# Fitting an antibody to a charged surface on a PC4-like domain

Charged side chains are awkward things to bind. They are already comfortable in water, and when acids and bases lie close together, a group that suits one may repel its neighbor. That is the problem on this transcriptional coactivator p15 (PC4) C-terminal domain-containing protein from Lacipirellulaceae, where the site spans strands, loops and a helical face, with a few greasy side chains among the charges.

Target sequence: MSTETTKNRPAAEIRGMNGLKATIWSDSTDTGGVRYSVQIARTYRKDDQFHDTNYFGPSELLQAAHLASRAYDKIVELRAEQRQRDQDFG

Starting antibody Fv: VH: QVQLQQPGAELVMPGASVKLSCKASGYTSTYDSMHWVKQRPGEGLEWIGEIDPRIGVTNDNQKFKGKATLTVDKSSSTAYMQLSSLTSEDSAVYYCARGASTLDNDILMAYWGQGTSVTVSS VL: DIQMTQSPSSLSASLGGKVTITCKASQDIRNELAWYQHKPGKGPRLLIHYASRLQPGIPSRFSGSGSGRDYSFSISNLEPVDIATYYCLQWLMQATFGAGTKLELK

Here is the predicted structure of the unmutated complex.
């Protein structure tokens, strides 16, 4: 019951500029494969506390697009690394 | 085997400007930020800011607004910091430092230059 | 701006001993904290990132812990090579170094 509240660790985290970040999650599928998903967020400061949002102003859109591209490239690397580990097990 | 090359010393006049260089070699990743750090004699490290070498976006310490301007020249793999309106308080060692990306995370300021000693003469 | 209060400013310790250095942030920094070693004439060396993750090649006698606003760094089994100045760095959005701790041998 209580284990439902514990999050897995991300497969990767990519730091952008000025509070932008991309978080890559991995999950096992019912067929035994790995599924990746990506969250792109912006951290901002309000009342001496940090908050995250999925809303971006116009000045942040190109940076978010850059992060999406970096996240895609990172997923390619993650898949390649997994294939290498599988070969080493064989 | 990333190497960051900085000039050893710069002697400059009060009120002038100086443009410090940091040339990266032995490394092909373009995603890692370049950082600049100040250290006055006998004092600690002070972060000035960072620049994304692909798109030129900066994240600047507000304390250095109007003092330090960060730029990059992608064709030569060289980052620059211009210091303006120099005073004796700007006499310091200035380091460049570069991040690294591993498979699962980014590492801030993993590779460092040896620093440039800036002396503002009277 | 986030302020980083690093204590103590200096330490004297014996070989083989243990020292602990603390950094307190003015607000929650979500473990976005690193520890650096700095020796004269060289650029700083990253020891620990994300509060507790030891960098490859760094001896396990270095350790870090903490969360929220309160972070600690320890060196056990002190060796002469450990004489240096140590800095914490928060890097949540911008980066801020602590004031540093100079470690000397007795």
């Amino acid at each position: 019951m209580s284990t439902e509240t514990t999050k897995n660790r991300p497969a990767a985290e990519i730091r952008g500029m000025n509070g932008l970040k991309a978080t890559i999650w991995s999950d096992s599928t019912d067929t035994g494969g790995v599924r990746y998903s990506v969250q792109i967020a912006r951290t901002y400061r309000k009342d001496d506390q940090f908050h995250d949002t999925n809303y971006f102003g116009p000045s942040e859109l190109l940076q978010a697009a850059h992060l999406a591209s970096r996240a895609y490239d990172k997923i390619v690397e993650l898949r390649a690394e997994q294939r290498q580990r599988d070969q080493d097990f064989g | 085997q990333v190497q960051l090359q900085q000039p050893g010393a710069e002697l400059v006049m009060p009120g002038a400007s100086v443009k410090l260089s940091c040339k990266a070699s032995g490394y092909t990743s373009t995603y890692d930020s370049m950082h600049w750090v100040k250290q006055r004699p006998g004092e600690g490290l002070e972060w000035i800011g960072e620049i994304d070498p692909r798109i030129g976006v900066t994240n600047d310490n507000q304390k250095f607004k109007g003092k330090a301007t960060l730029t990059v020249d992608k064709s030569s793999s060289t980052a620059y910091m211009q210091l303006s309106s120099l005073t004796s308080e700007d006499s310091a060692v200035y380091y460049c430092a570069r991040g690294a990306s591993t498979l699962d995370n980014d590492i801030l300021m993993a590779y460092w230059g040896q620093g440039t000693s800036v002396t503002v003469s009277s | 701006d986030i302020q980083m209060t690093q204590s103590p400013s200096s330490l004297s310790a014996s070989l083989g001993g243990k020292v602990t250095i603390t950094c307190k942030a003015s607000q929650d920094i979500r473990n976005e904290l690193a520890w650096y070693q700095h020796k004269p004439g060289k650029g700083p060396r990253l020891l620990i990132h994300y509060a507790s993750r030891l960098q490859p090649g760094i001896p396990s006698r270095f350790s870090g812990s903490g969360s929220g606003r309160d972070y600690s760094f320890s060196i056990s089994n002190l060796e002469p090579v450990d004489i240096a100045t140590y800095y914490c760095l928060q890097w949540l959005m911008q980066a801020t170094f602590g004031a540093g701790t100079k470690l000397e041998l007795k």

The structures and binding outcomes here all come from a predictive model, not from measurement. Numbering is sequential along each chain. Antibody residues are marked VH or VL, and unmarked residues belong to the target. Each trial is built on the running best and compared with it, and its mutations are dropped unless they take the lead.

## The VH loops and CDR-L3

Trial 1 makes VH N105D, and the modelled interaction gets much weaker. The original asparagine only grazes Glu13, and the variant has no reliable placement on the target. Putting one carboxylate near another plausibly causes repulsion.

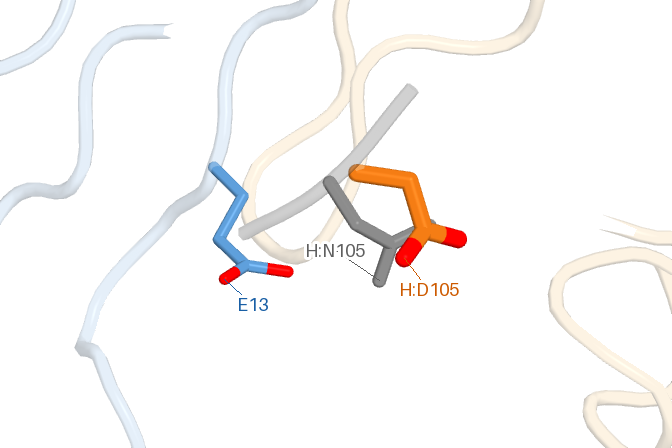
VH N105D beside Glu13, with the old side chain in gray, the new one in orange and target residues in blue. Only one of the repeated predictions is pictured each time, with dashes for its possible hydrogen bonds; only those that persist from model to model count as bonds in the text.

Trial 2 combines VH Y31D with VL M93I and outperforms the start in silico. The tyrosine lay against His66 and Arg70 and hydrogen-bonded to Asp73. The aspartate instead hydrogen-bonds to His66 and forms a salt bridge with Arg70, a natural match for this basic patch of helix.

Like the methionine, VL Ile93 makes a backbone hydrogen bond to Arg15 and nestles against Gly19, Thr43, Tyr44 and Phe50, but it also reaches Asn18. Either mutation could account for the gain, and both enter the running best.

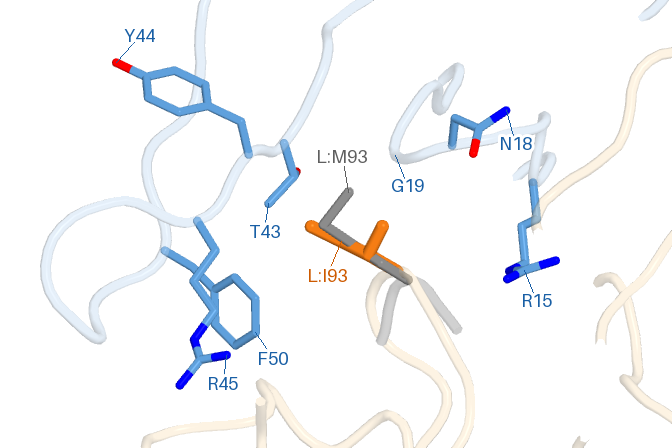
VL M93I among Arg15, Asn18, Gly19, Thr43, Tyr44 and Phe50.

VH S101Y, in trial 3, is computed to be strongly unfavorable. The serine makes only glancing contact with Arg70, and with tyrosine the complex cannot be placed with confidence. A large ring may be hard to accommodate here.

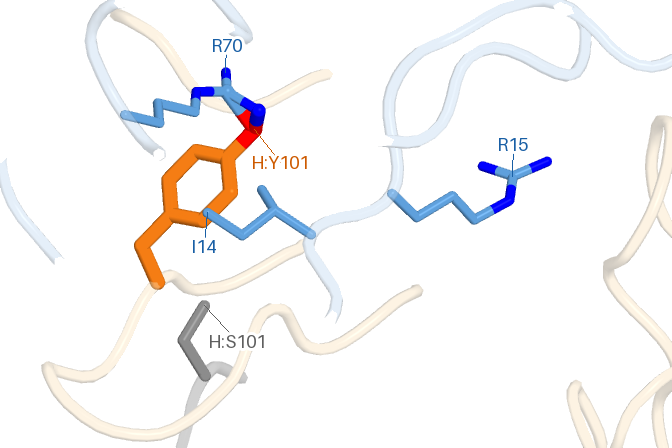
VH S101Y near Ile14, Arg15 and Arg70.

## Around Met17 and the target's Phe50

Trial 4 brings together VH D52Y, VH S101D and VL Q27W, and underperforms badly in silico. Beforehand, VH Asp52 rests on Met17, VH Ser101 brushes Arg70, and VL Gln27 lies across Arg45, Asp48 and Phe50. No dependable structure emerges to show which replacement hurts.

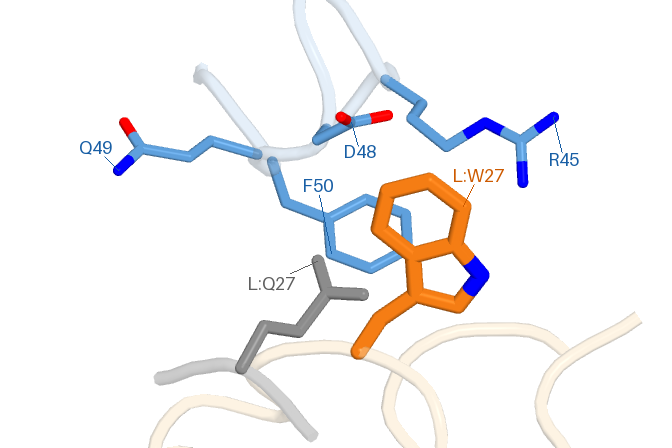
VL Q27W near Arg45, Asp48, Gln49 and Phe50.

With VH D52Y, I55V and D104Y in trial 5, the modelled interaction weakens sharply. VH Asp52 touches Met17, VH Ile55 skims Gln63, and VH Asp104 has a salt bridge to Arg9 and a backbone-to-backbone hydrogen bond with Glu13. Tyrosine cannot keep that salt bridge, but the variant's position is too uncertain to assign blame.

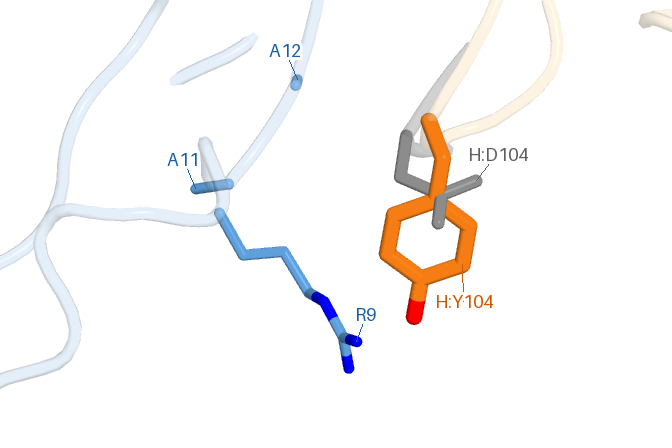
VH D104Y near Arg9, Ala11 and Ala12.

Trial 6 pairs VH D52V with VL R30E and is computed to be very unfavorable. Besides altering the contact with Met17, it removes the salt bridge between VL Arg30 and the target's Asp52. No convincing complex forms, perhaps because acid would now face acid.

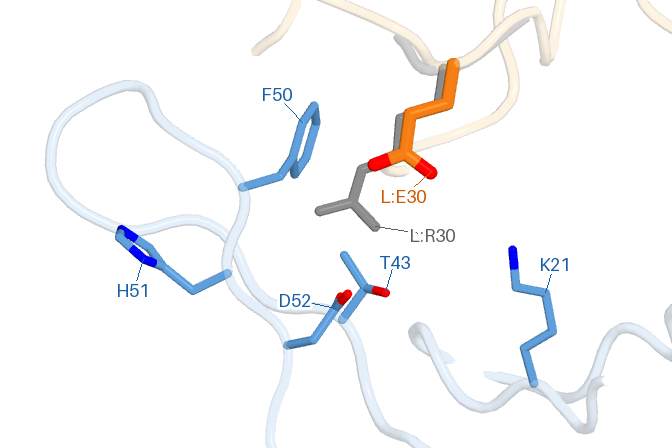
VL R30E, overlaid on the earlier design's pose, near the target's Lys21, Phe50 and Asp52.

In trial 7, VL R30N and VL I93L underperform by a wide margin in silico. Neutral asparagine cannot supply the salt bridge, while leucine moves the branch point of the side chain tucked against Gly19, Thr43 and Tyr44. The binding mode is unresolved, so either could matter.

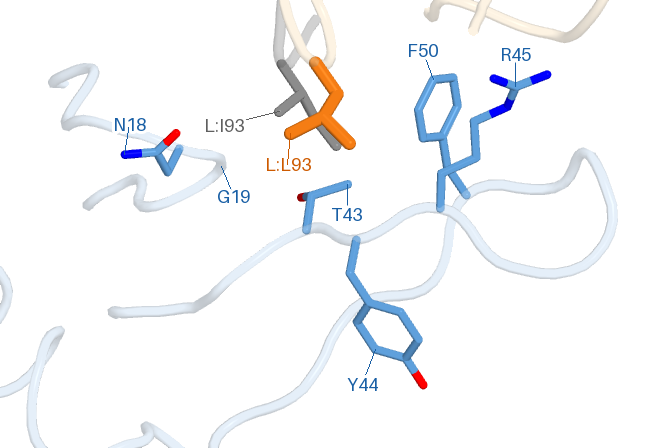
VL I93L, overlaid on the earlier design's pose, near Gly19, Thr43, Tyr44 and Phe50.

Trial 8 tests VH D106E with VL R30Y, and the modelled interaction becomes far weaker, again without a trustworthy structure. VH Asp106 had linked the backbone of Arg15 to the side chain of Arg70, a spacing that a longer acid may not match. The VL tyrosine also removes the positive partner of the target's Asp52.

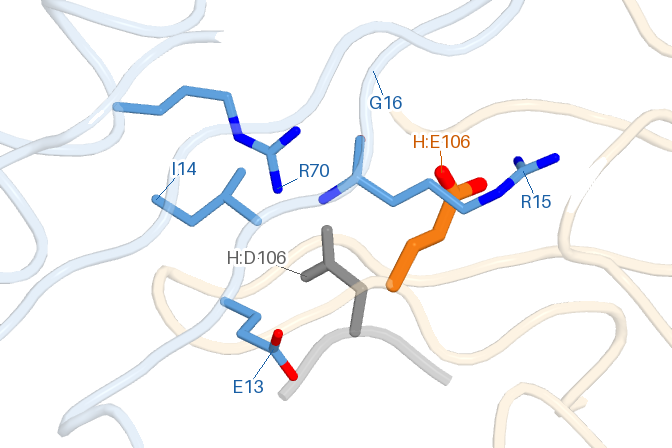
VH D106E, overlaid on the earlier design's pose, near Glu13, Arg15 and Arg70.

VL L92I, alone in trial 9, is computed to be favorable and joins the running best. Both isomers lean on Phe50, so the local contact does not explain the gain. Elsewhere, hydrogen bonds appear from VL Gln27 to Arg45, from VL Arg30 to the Phe50 backbone, and between the backbones of VH Asp106 and Glu13. Isoleucine's branching may subtly reseat the antibody.

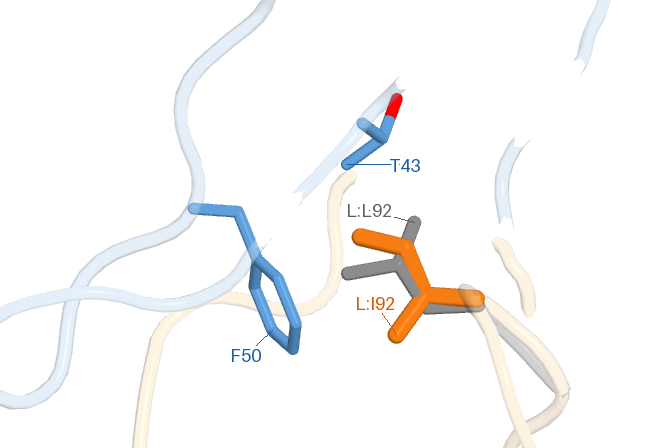
VL L92I beside Thr43 and Phe50.

## The Glu13 strand and its surroundings

Trial 10 introduces VH D104Y and VL E32Y, which prove markedly unfavorable in the computation. VH Tyr104 keeps the backbone pairing with Glu13, while the VL change trades a salt bridge with Lys21 for a hydrogen bond to Glu13. VH Thr58 also loses its bond to Asn18, VH Leu103 leaves Glu81, and VH Asp106 releases the Arg15 backbone, suggesting a widespread disturbance.

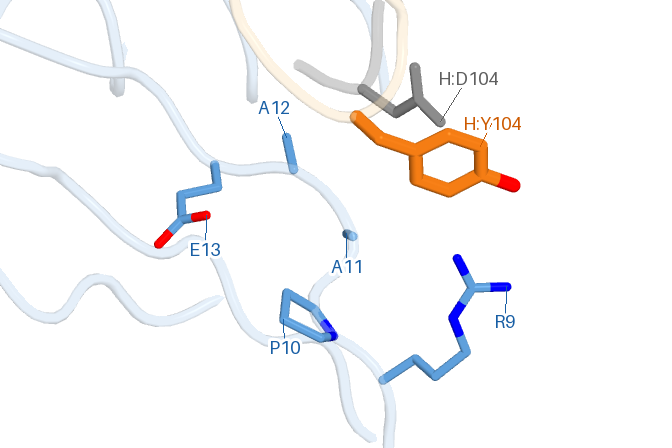
VH D104Y near Arg9, Ala11, Ala12 and Glu13.

For VH I55Y and VH L108Q, in trial 11, the modelled interaction is much weaker. VH Ile55 scarcely reaches Gln63, whereas VH Leu108 lies against Arg15. Arginine's hydrocarbon stem may prefer a nonpolar neighbor, or the tyrosine may crowd the helix, but there is no clear structure to decide.

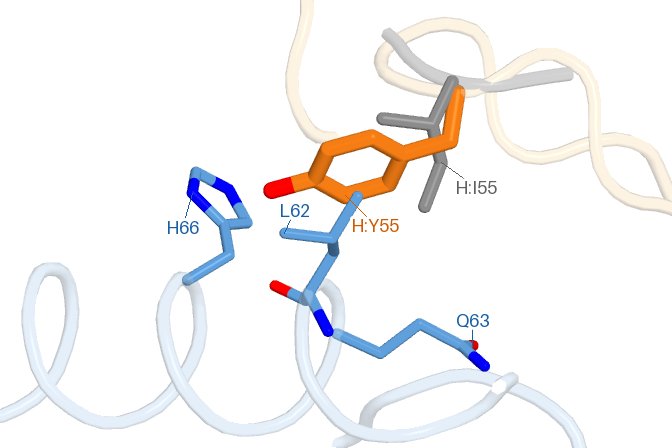
VH I55Y, overlaid on the earlier design's pose, near Leu62, Gln63 and His66.

Trial 12, VH D106E with VL I93V, underperforms heavily in silico. The glutamate still bonds to the Arg15 backbone but gives up Arg70, Ile14 and the backbone pairing with Glu13. The smaller valine loses Tyr44 and its backbone bond to Arg15, and VL Tyr50 parts from Glu13. Even conservative swaps can apparently upset the fit.

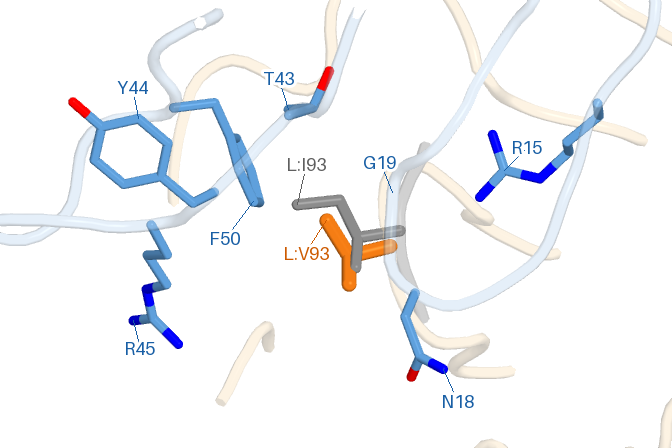
VL I93V among Arg15, Asn18, Gly19, Thr43, Tyr44 and Phe50.

## CDR-L1 and the helical face

Trial 13 makes only VL R30P, which is computed to be highly unfavorable. Although close to the like-charged Lys21, the arginine touches Phe50, hydrogen-bonds to its backbone and pairs with the target's Asp52. Proline offers neither charge nor hydrogen-bond donor and may distort the loop. The variant finds no definite position.

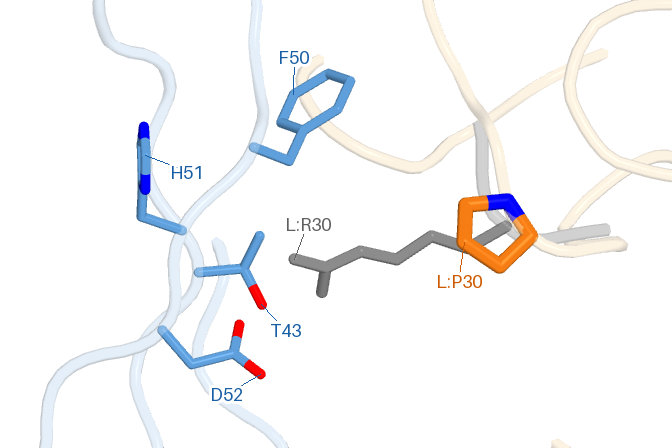
VL R30P, overlaid on the earlier design's pose, near the target's Phe50, His51 and Asp52.

VH I55Y returns with VL D28T in trial 14, and the modelled interaction weakens greatly. The original residues only brush Gln63 and Phe50, respectively, and the variant cannot be reliably positioned, so the contacts explain little. The tyrosine, shared with trial 11, is a suspect but is never tested alone.

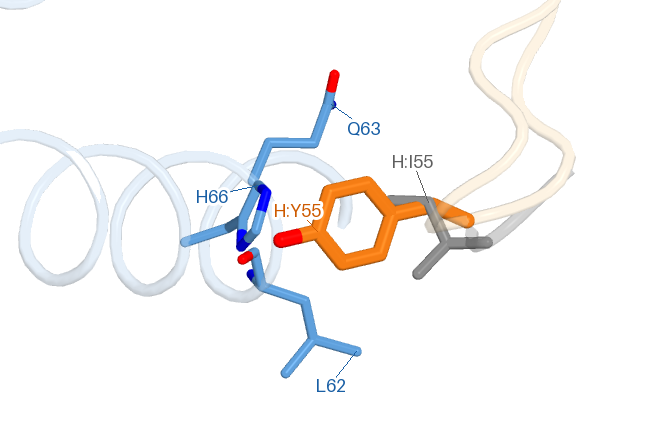
VH I55Y, overlaid on the earlier design's pose, beside Leu62, Gln63 and His66.

## From Glu13 to Met17, and across to Arg70

Trial 15 combines VH S33Y, VH N105R and VL W91D, and outperforms the running best in silico. Where serine hardly met Met17, VH Tyr33 covers Gly16 and Met17 and hydrogen-bonds to the Met17 backbone. VH Arg105 turns a faint contact with Glu13 into a salt bridge, fitting the charge argument from trial 1. VL Asp91 replaces tryptophan's packing on Arg15 with a backbone hydrogen bond.

There are costs: VH Asp52 leaves Met17, and VH Asp106 and VL Tyr50 lose their hydrogen bonds to Glu13. All three mutations carry forward, though their separate contributions are unknown.

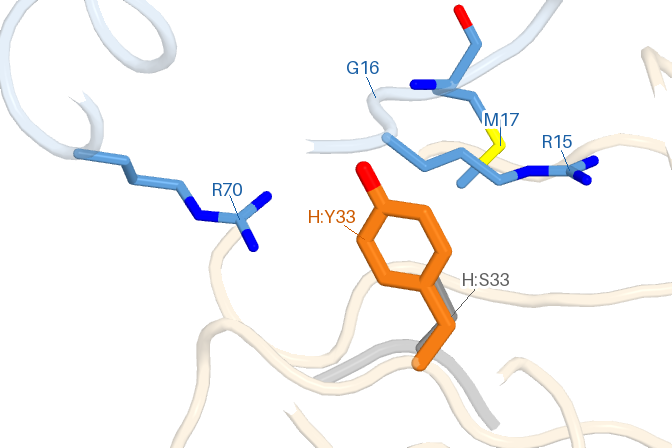
VH S33Y near Arg15, Gly16, Met17 and Arg70.

In trial 16, VH D52I, R54K and S101Y underperform severely in silico. The isoleucine spreads from a light touch on Met17 onto Gln63 and His66, and the tyrosine settles on Ile14 and Lys74. However, the lysine loses the arginine's hydrogen bond to His66, VH Asp31 loses its polar links to His66 and Arg70, and VH Tyr33 releases the Met17 backbone. The added packing seems not to repay these losses.

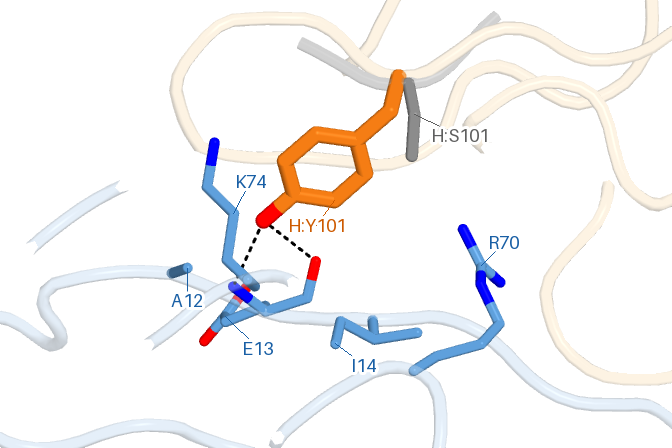
VH S101Y near Glu13, Ile14, Arg70 and Lys74.

Trial 17 makes VH D106N, VL R53K and VL I93F, and the modelled interaction is essentially unchanged, so the running best stands. The asparagine keeps the bond to the Arg15 backbone without the Arg70 salt bridge. The lysine has no lasting contact, ending the arginine's close approach to the like-charged Arg9. The phenylalanine retains only Phe50, and VH Asp31 switches to backbone hydrogen bonds with the helix. Gains and losses may cancel.

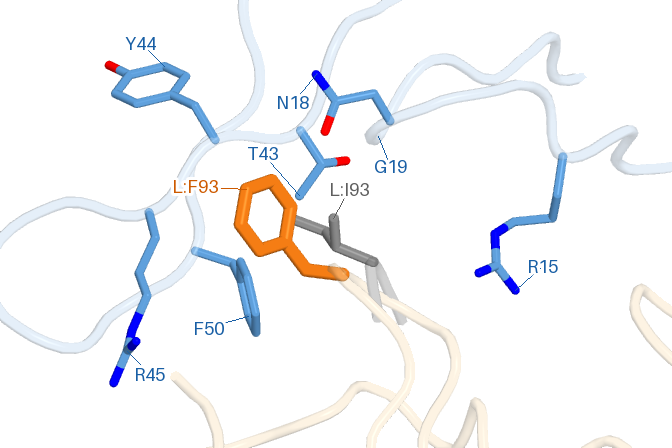
VL I93F near Arg15, Gly19, Thr43, Tyr44 and Phe50.

## What the target asks of a binder

The overall best comes from trial 15, carrying VH Y31D, S33Y and N105R with VL W91D, L92I and M93I. It far outperforms the start in silico, and its interface is predicted with confidence.

Final Fv: VH: QVQLQQPGAELVMPGASVKLSCKASGYTSTDDYMHWVKQRPGEGLEWIGEIDPRIGVTNDNQKFKGKATLTVDKSSSTAYMQLSSLTSEDSAVYYCARGASTLDRDILMAYWGQGTSVTVSS VL: DIQMTQSPSSLSASLGGKVTITCKASQDIRNELAWYQHKPGKGPRLLIHYASRLQPGIPSRFSGSGSGRDYSFSISNLEPVDIATYYCLQDIIQATFGAGTKLELK

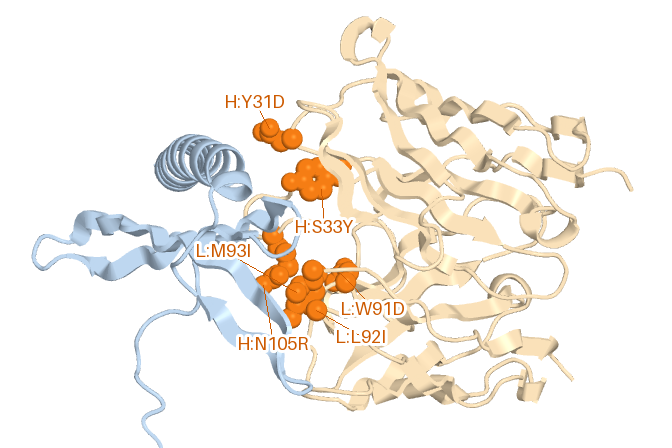
The final complex, with the target in pale blue, the binder in pale orange and side chains that differ from the start as orange spheres.

Along the strand from Glu13 to Met17, the predictions favor backbone pairing at VH 104, a positive charge at VH 105, and a short hydrogen-bonding side chain at VH 106, where aspartate's charge may be dispensable. Tyrosine at VH 33 covers Met17, while VH Glu50, VH Leu108 and VL Asp91 surround Arg15.

On the helix, the favored design offers aspartate at VH 31 to His66 and Arg70, arginine at VH 54 to His66, and leucine at VH 103 to Glu77, Leu78 and Glu81. Around Phe50, the predictions favor isoleucine at VL 92, supported by isoleucine at VL 93 and an arginine at VL 30 that reaches the target's Asp52.

The clearest things to avoid are aspartate at VH 105, tyrosine at VH 101 and proline at VL 30, each computed to be unfavorable alone. Other replacements of VL Arg30 or VH Asp52, glutamate at VH 106, and tyrosine at VH 55 or 104 fare poorly too, though only in combinations. Overall, the predictions favor matched charges and backbone hydrogen bonds, with added bulk only where there is room for it.